The target is the blue light sensor protein from Methylotenera.

Target sequence: MIRLLYSSQATQNITEQDIAEILEKSQKNNQEVGITGVLLYGGHLFMQVLEGPEQAVLKKYIAICEDERNSLNKIIYISYADKRMFGDWSMATIQCDQIAFQRIFDLNSRATETIAPESFRETMRDFLRRLNSAKKDH

Starting nanobody, numbered sequentially along the chain: QVQLQESGGGLVQAGGSLRLSCAASGSGSRPLLKGWYRQAPGKQREFVAISLIAINFLAGSVKGRFTISRDNAKNTVYLQMNSLEPEDTAVYYCNVYVGGKDYWGQGTQVTVSA

All structures and binding effects described here were predicted by computation, and none was measured.

## Round 1: positions 32, 58 and 102

The binder received isoleucine in place of Leu32, phenylalanine in place of Leu58 and arginine in place of Asp102, and predicted affinity was lower. These swaps lay in CDR1, CDR2 and CDR3, respectively. Neither this variant nor the starting design had a reliable pose, so contacts could not explain the loss.

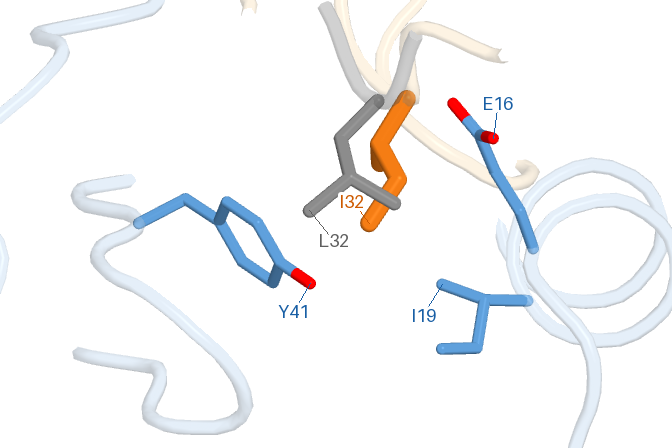
Isoleucine (orange) in place of binder Leu32 (gray), with target Glu16, Ile19 and Tyr41 (blue) and the old binder overlaid on the new pose. Each close-up shows one of several predicted models, with close polar atoms joined by dashes; the text follows the consensus of the predictions, so the two can differ.

## Round 2: position 58

Tryptophan in place of the binder's Leu58 had a negative predicted effect. The large ring offered more hydrophobic surface, but the binding mode remained uncertain, and the starting design stayed the running best.

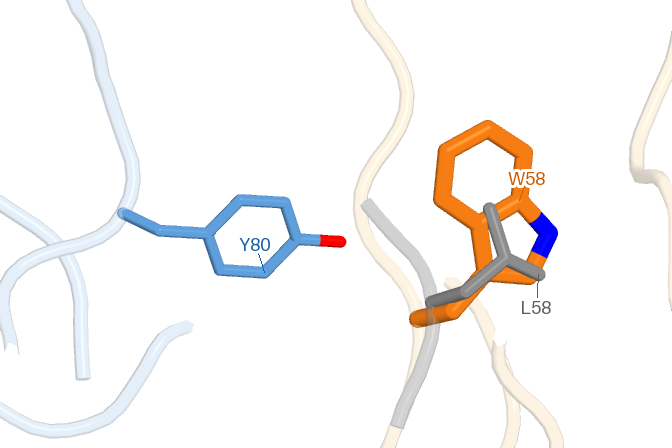
Tryptophan in place of binder Leu58, with target Tyr80.

## Round 3: positions 33, 50 and 99

A binder with phenylalanine in place of Leu33, valine in place of Ile50 and aspartate in place of Gly99 was inferior by the score. With a swap in each CDR and no trustworthy pose, the cause could not be assigned.

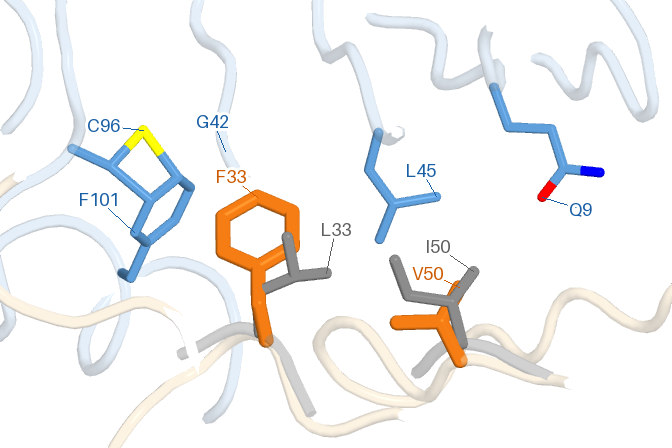
Phenylalanine and valine in place of binder Leu33 and Ile50, with target Gln9, Gly42, Leu45, Cys96 and Phe101, the old binder overlaid on the new pose.

## Round 4: position 50

Tyrosine in place of the binder's Ile50 left predicted affinity essentially unchanged. Trading a branched aliphatic side chain for a phenol in CDR2 did not settle the pose, and the swap was dropped.

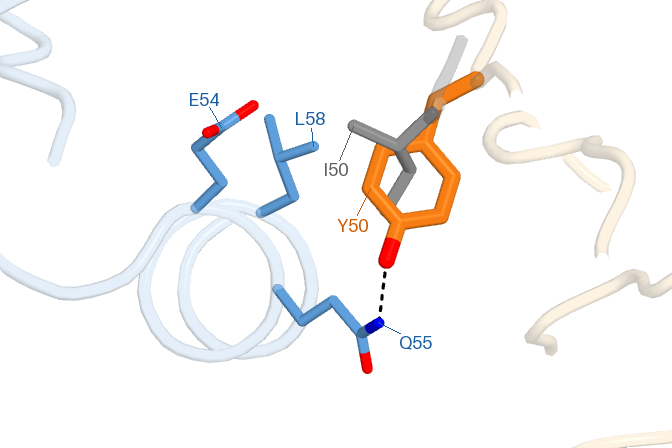
Tyrosine in place of binder Ile50, with target Glu54, Gln55 and Leu58.

## Round 5: position 33

With tyrosine in place of the binder's Leu33, the predicted effect was about neutral. The CDR1 ring brought no dependable interface to interpret and was not kept.

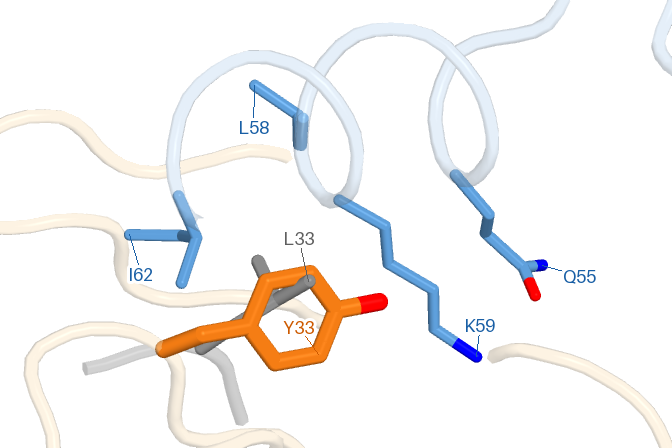
Tyrosine in place of binder Leu33, with target Gln55, Leu58, Lys59 and Ile62.

## Round 6: positions 33, 50 and 97

Tyrosine in place of Leu33 returned alongside leucine in place of Ile50 and histidine in place of Tyr97, and the binder's predicted affinity was lower. Since Tyr33 alone had been neutral, the other swaps or the combination probably carried the cost. The pose was again unresolved.

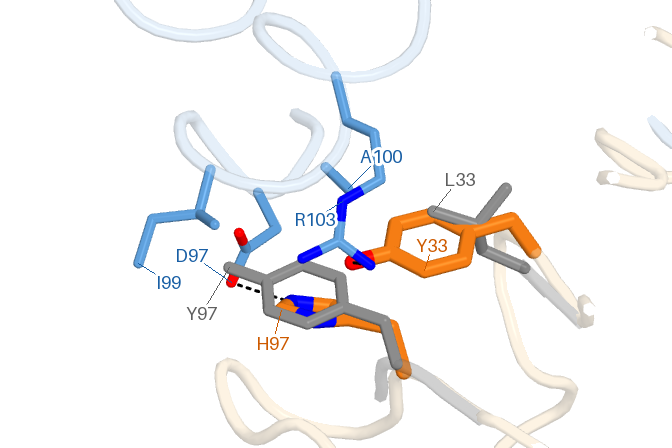
Tyrosine and histidine in place of binder Leu33 and Tyr97, with target Asp97, Ile99, Ala100 and Arg103, the old binder overlaid on the new pose.

## Round 7: positions 33, 58 and 99

Together, valine in place of Leu33, tyrosine in place of Leu58 and methionine in place of Gly99 made the binder inferior by the score. No convincing complex emerged to show why.

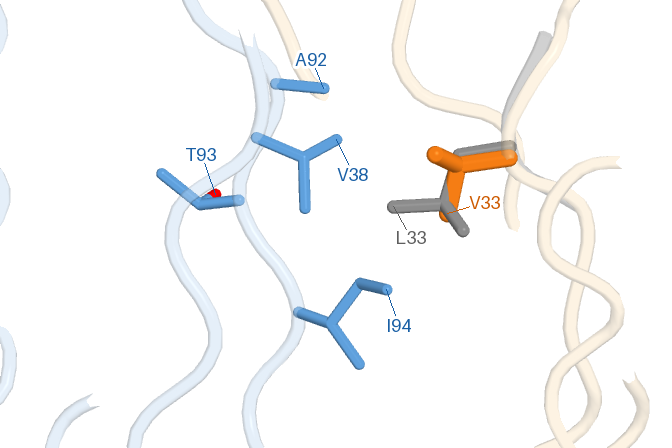
Valine in place of binder Leu33, with target Val38, Ala92, Thr93 and Ile94, the old binder overlaid on the new pose.

## Round 8: position 50

Threonine in place of the binder's Ile50 gave higher predicted affinity, and this design became the running best. A credible pose appeared, with Thr50 just grazing the target's helical residues Gln55 and Leu58. A smaller, polar side chain may have sat comfortably beside the glutamine amide, although such light contact hardly explained the gain.

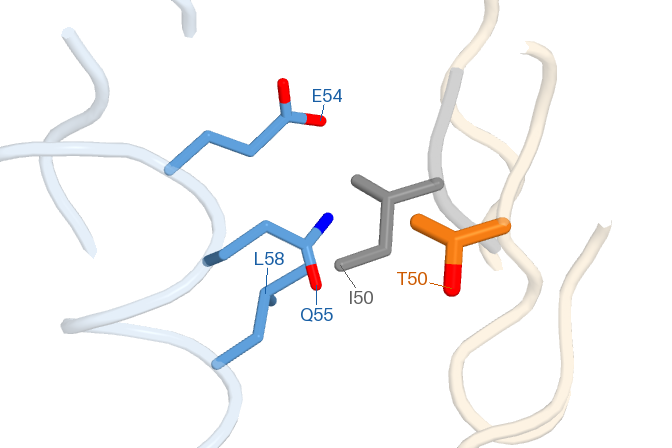
Threonine in place of binder Ile50, with target Glu54, Gln55 and Leu58.

## Round 9: positions 50, 97 and 98

The binder took isoleucine in place of Thr50, phenylalanine in place of Tyr97 and leucine in place of Val98, and was roughly level by the score. Ile50 rested more fully against target Gln55 and Leu58. Phe97 covered target Lys59 and Ile62 as tyrosine had, and Leu98, like valine, only brushed target Glu66.

Elsewhere, binder Leu33, Phe47 and Phe57 gained packing, while binder Tyr37 lost its hydrogen bond to target Gln55, and binder Leu52 and Ile55 left target Ile75. These changes may have cancelled out. Threonine was evidently dispensable in this combination, but the running best retained it.

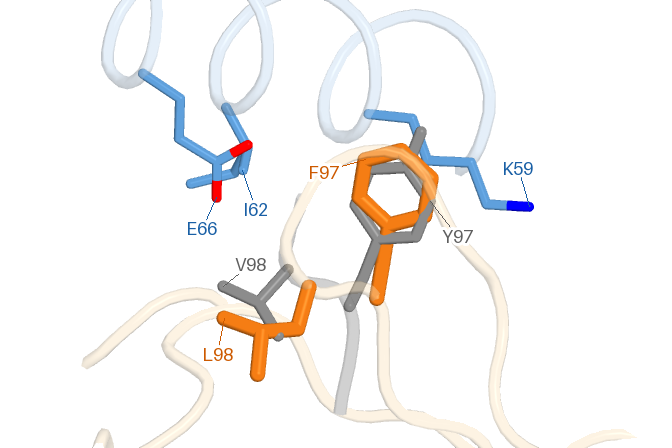
Phenylalanine and leucine in place of binder Tyr97 and Val98, with target Lys59, Ile62 and Glu66.

## Round 10: position 99

Leucine in place of the binder's Gly99 had a negative predicted effect. The glycine backbone had hydrogen-bonded to target Glu66, and with leucine the pose became uncertain. Glycine may have allowed a CDR3 conformation that larger residues adopt less easily.

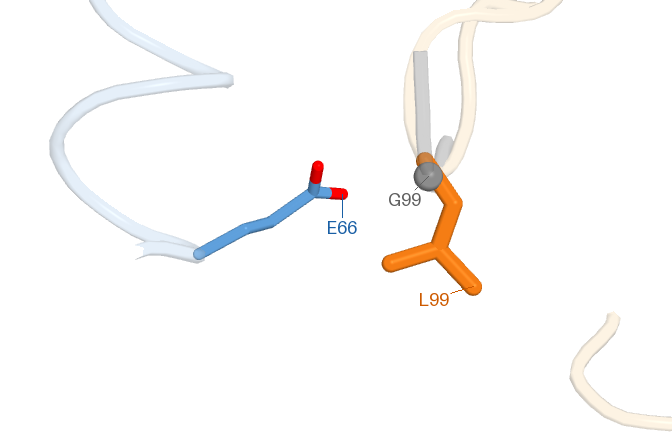
Leucine in place of binder Gly99, with target Glu66.

## Round 11: position 32

With phenylalanine in place of the binder's Leu32, predicted affinity was far lower. Leucine had leaned against target Ile62, whereas the variant could not be placed reliably. The rigid ring perhaps fitted poorly between CDR1 and the helix.

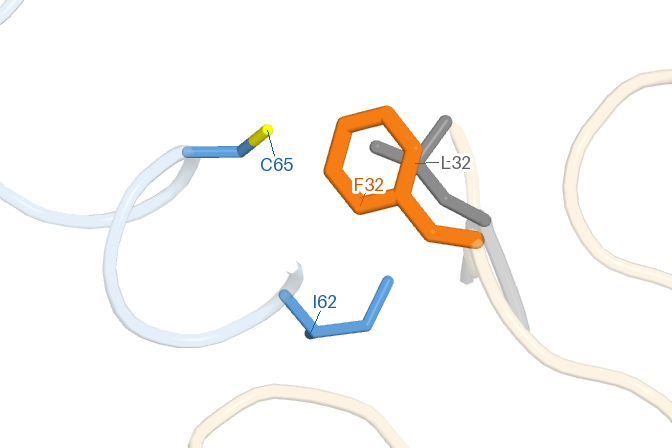
Phenylalanine in place of binder Leu32, with target Ile62 and Cys65.

## Round 12: position 55

Leucine in place of the binder's Ile55 was inferior by the score. This CDR2 isoleucine had met Ile75 and Ile78 on the target's strand surface, and its isomer left no well-defined pose. Their similar size and hydrophobicity suggested that branching mattered.

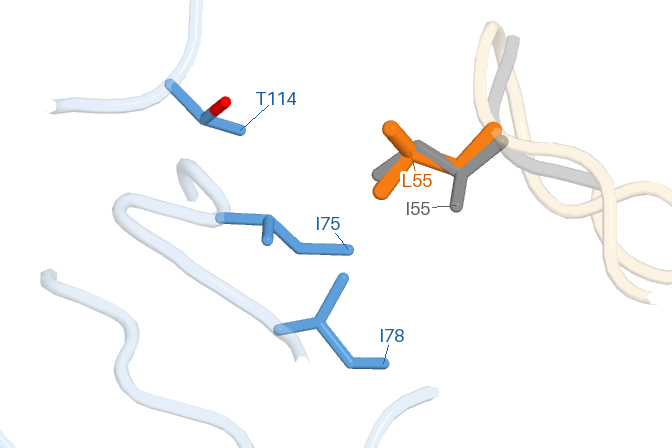
Leucine in place of binder Ile55, with target Ile75, Ile78 and Thr114.

## Round 13: position 34

Methionine in place of the binder's Lys34 had a strongly negative predicted effect. This CDR1 lysine had made no persistent target contact, yet confidence in the pose vanished. The contacts did not explain this, though the amine might have supported the binder's own conformation.

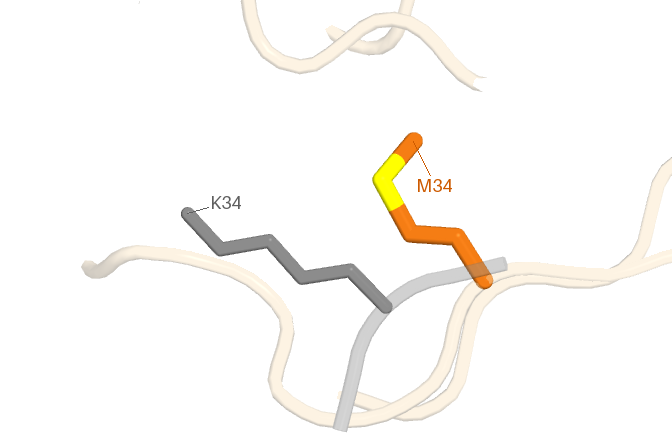
Methionine in place of binder Lys34, with no target residue near enough to draw.

## Round 14: position 52

With tyrosine in place of the binder's Leu52, predicted affinity was far higher. Leucine had contacted target Tyr61, Ile62 and Ile75, and tyrosine kept the first two while exchanging Ile75 for target Leu58. The broad CDR2 ring probably covered this hydrophobic helix face more effectively.

The surroundings shifted too. Binder framework residue Phe47 gained packing against target Glu54 and Gln55, and binder Tyr37 traded its hydrogen bond to Gln55 for packing. Binder Leu32 lost target Ile62, and binder Ile55 lost target Ile75. Tyr52 joined Thr50 in the running best.

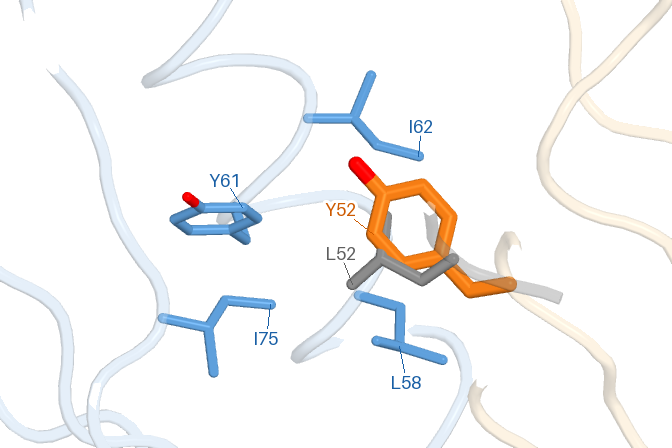
Tyrosine in place of binder Leu52, with target Leu58, Tyr61, Ile62 and Ile75.

## Round 15: position 102

Alanine in place of the binder's Asp102 was far inferior by the score. The CDR3 aspartate had formed a salt bridge with target Lys59, and without the carboxylate no reliable pose remained. That charge pair likely helped anchor the loop to the helix.

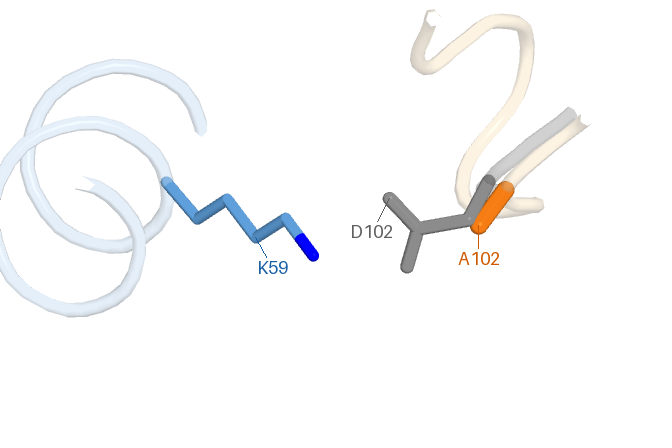
Alanine in place of binder Asp102, with target Lys59, the variant overlaid on the earlier pose.

## Round 16: positions 33, 52 and 58

Valine in place of Leu33, arginine in place of Tyr52 and glycine in place of Leu58 gave the binder much lower predicted affinity. Binder Leu33 and Tyr52 had both covered target Leu58 and Ile62, while the backbone of binder Leu58 had hydrogen-bonded to target Tyr80. The variant's placement was uncertain. Shorter reach, charge on a hydrophobic patch and a looser backbone were all plausible causes, but could not be separated.

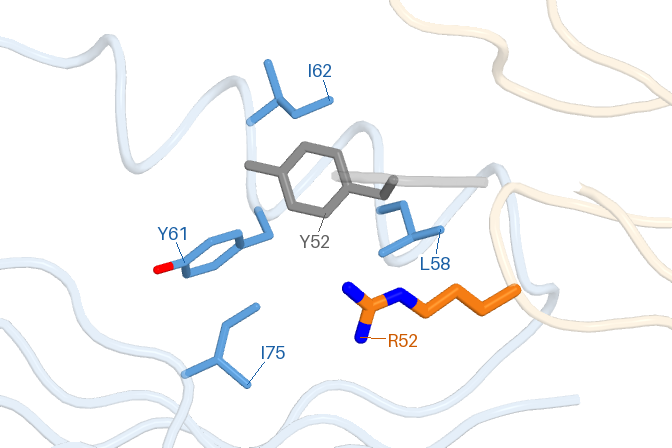
Arginine in place of binder Tyr52, with target Leu58, Tyr61, Ile62 and Ile75, the variant overlaid on the earlier pose.

## Round 17: positions 32, 97 and 100

The binder received lysine in place of Leu32, phenylalanine in place of Tyr97 and leucine in place of Gly100, and the predicted effect was positive. Position 32 had no lasting target contact before or after, and Phe97 preserved the packing against target Lys59 and Ile62. Leu100 reached target Ala63 and Glu66, where glycine had made no stable contact. That added packing was a plausible source of the gain, although no variant isolated it. All three swaps were kept.

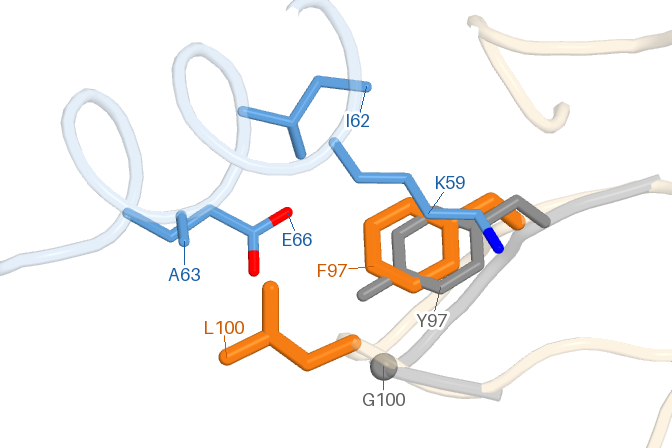
Phenylalanine and leucine in place of binder Tyr97 and Gly100, with target Lys59, Ile62, Ala63 and Glu66.

## What the predictions favored

The best design overall came from round 17 and carried Lys32, Thr50, Tyr52, Phe97 and Leu100. Its predicted affinity was far higher than the starting design's, and its interface was modelled with moderate confidence.

Final sequence: QVQLQESGGGLVQAGGSLRLSCAASGSGSRPKLKGWYRQAPGKQREFVATSYIAINFLAGSVKGRFTISRDNAKNTVYLQMNSLEPEDTAVYYCNVFVGLKDYWGQGTQVTVSA

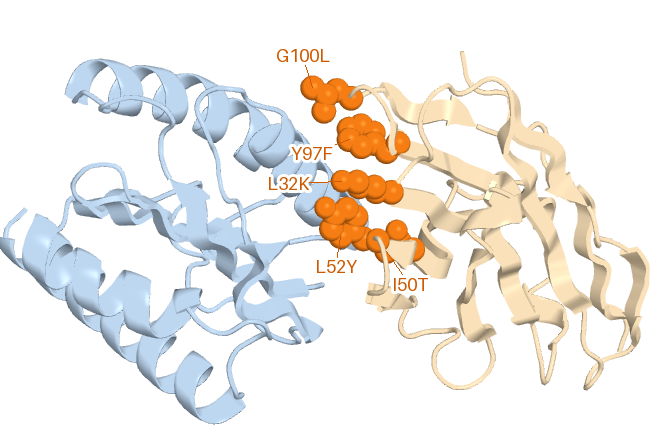
The final complex, with the target pale blue, the binder pale orange and side chains that differ from the start as orange spheres.

The predictions favored hydrophobic cover for the target helix around Leu58, Tyr61 and Ile62. On the binder, this meant above all tyrosine at 52, accompanied by leucine at 33 and an aromatic ring at 97, with leucine at 100 extending along the helix. Polar partners complemented that patch: aspartate at 102 paired with target Lys59, and threonine at 50 hydrogen-bonded to target Gln55 in the final model, where binder Tyr37 and Phe47 also packed.

On the target's strands, binder Ile55 met Ile78, and binder Phe57 spread across Ile2, Ile78, Ser79 and Tyr80, though it was never varied. Target Tyr80 also engaged binder Lys63 and the backbone of binder Leu58.

Single swaps argued against removing the binder's Asp102 charge, and against phenylalanine at 32, methionine at 34, leucine at 55 or 99 and, in the starting design, tryptophan at 58. The predictions favored hydrophobic bulk only at selected positions, with the salt bridge, Lys34 and Gly99 preserved.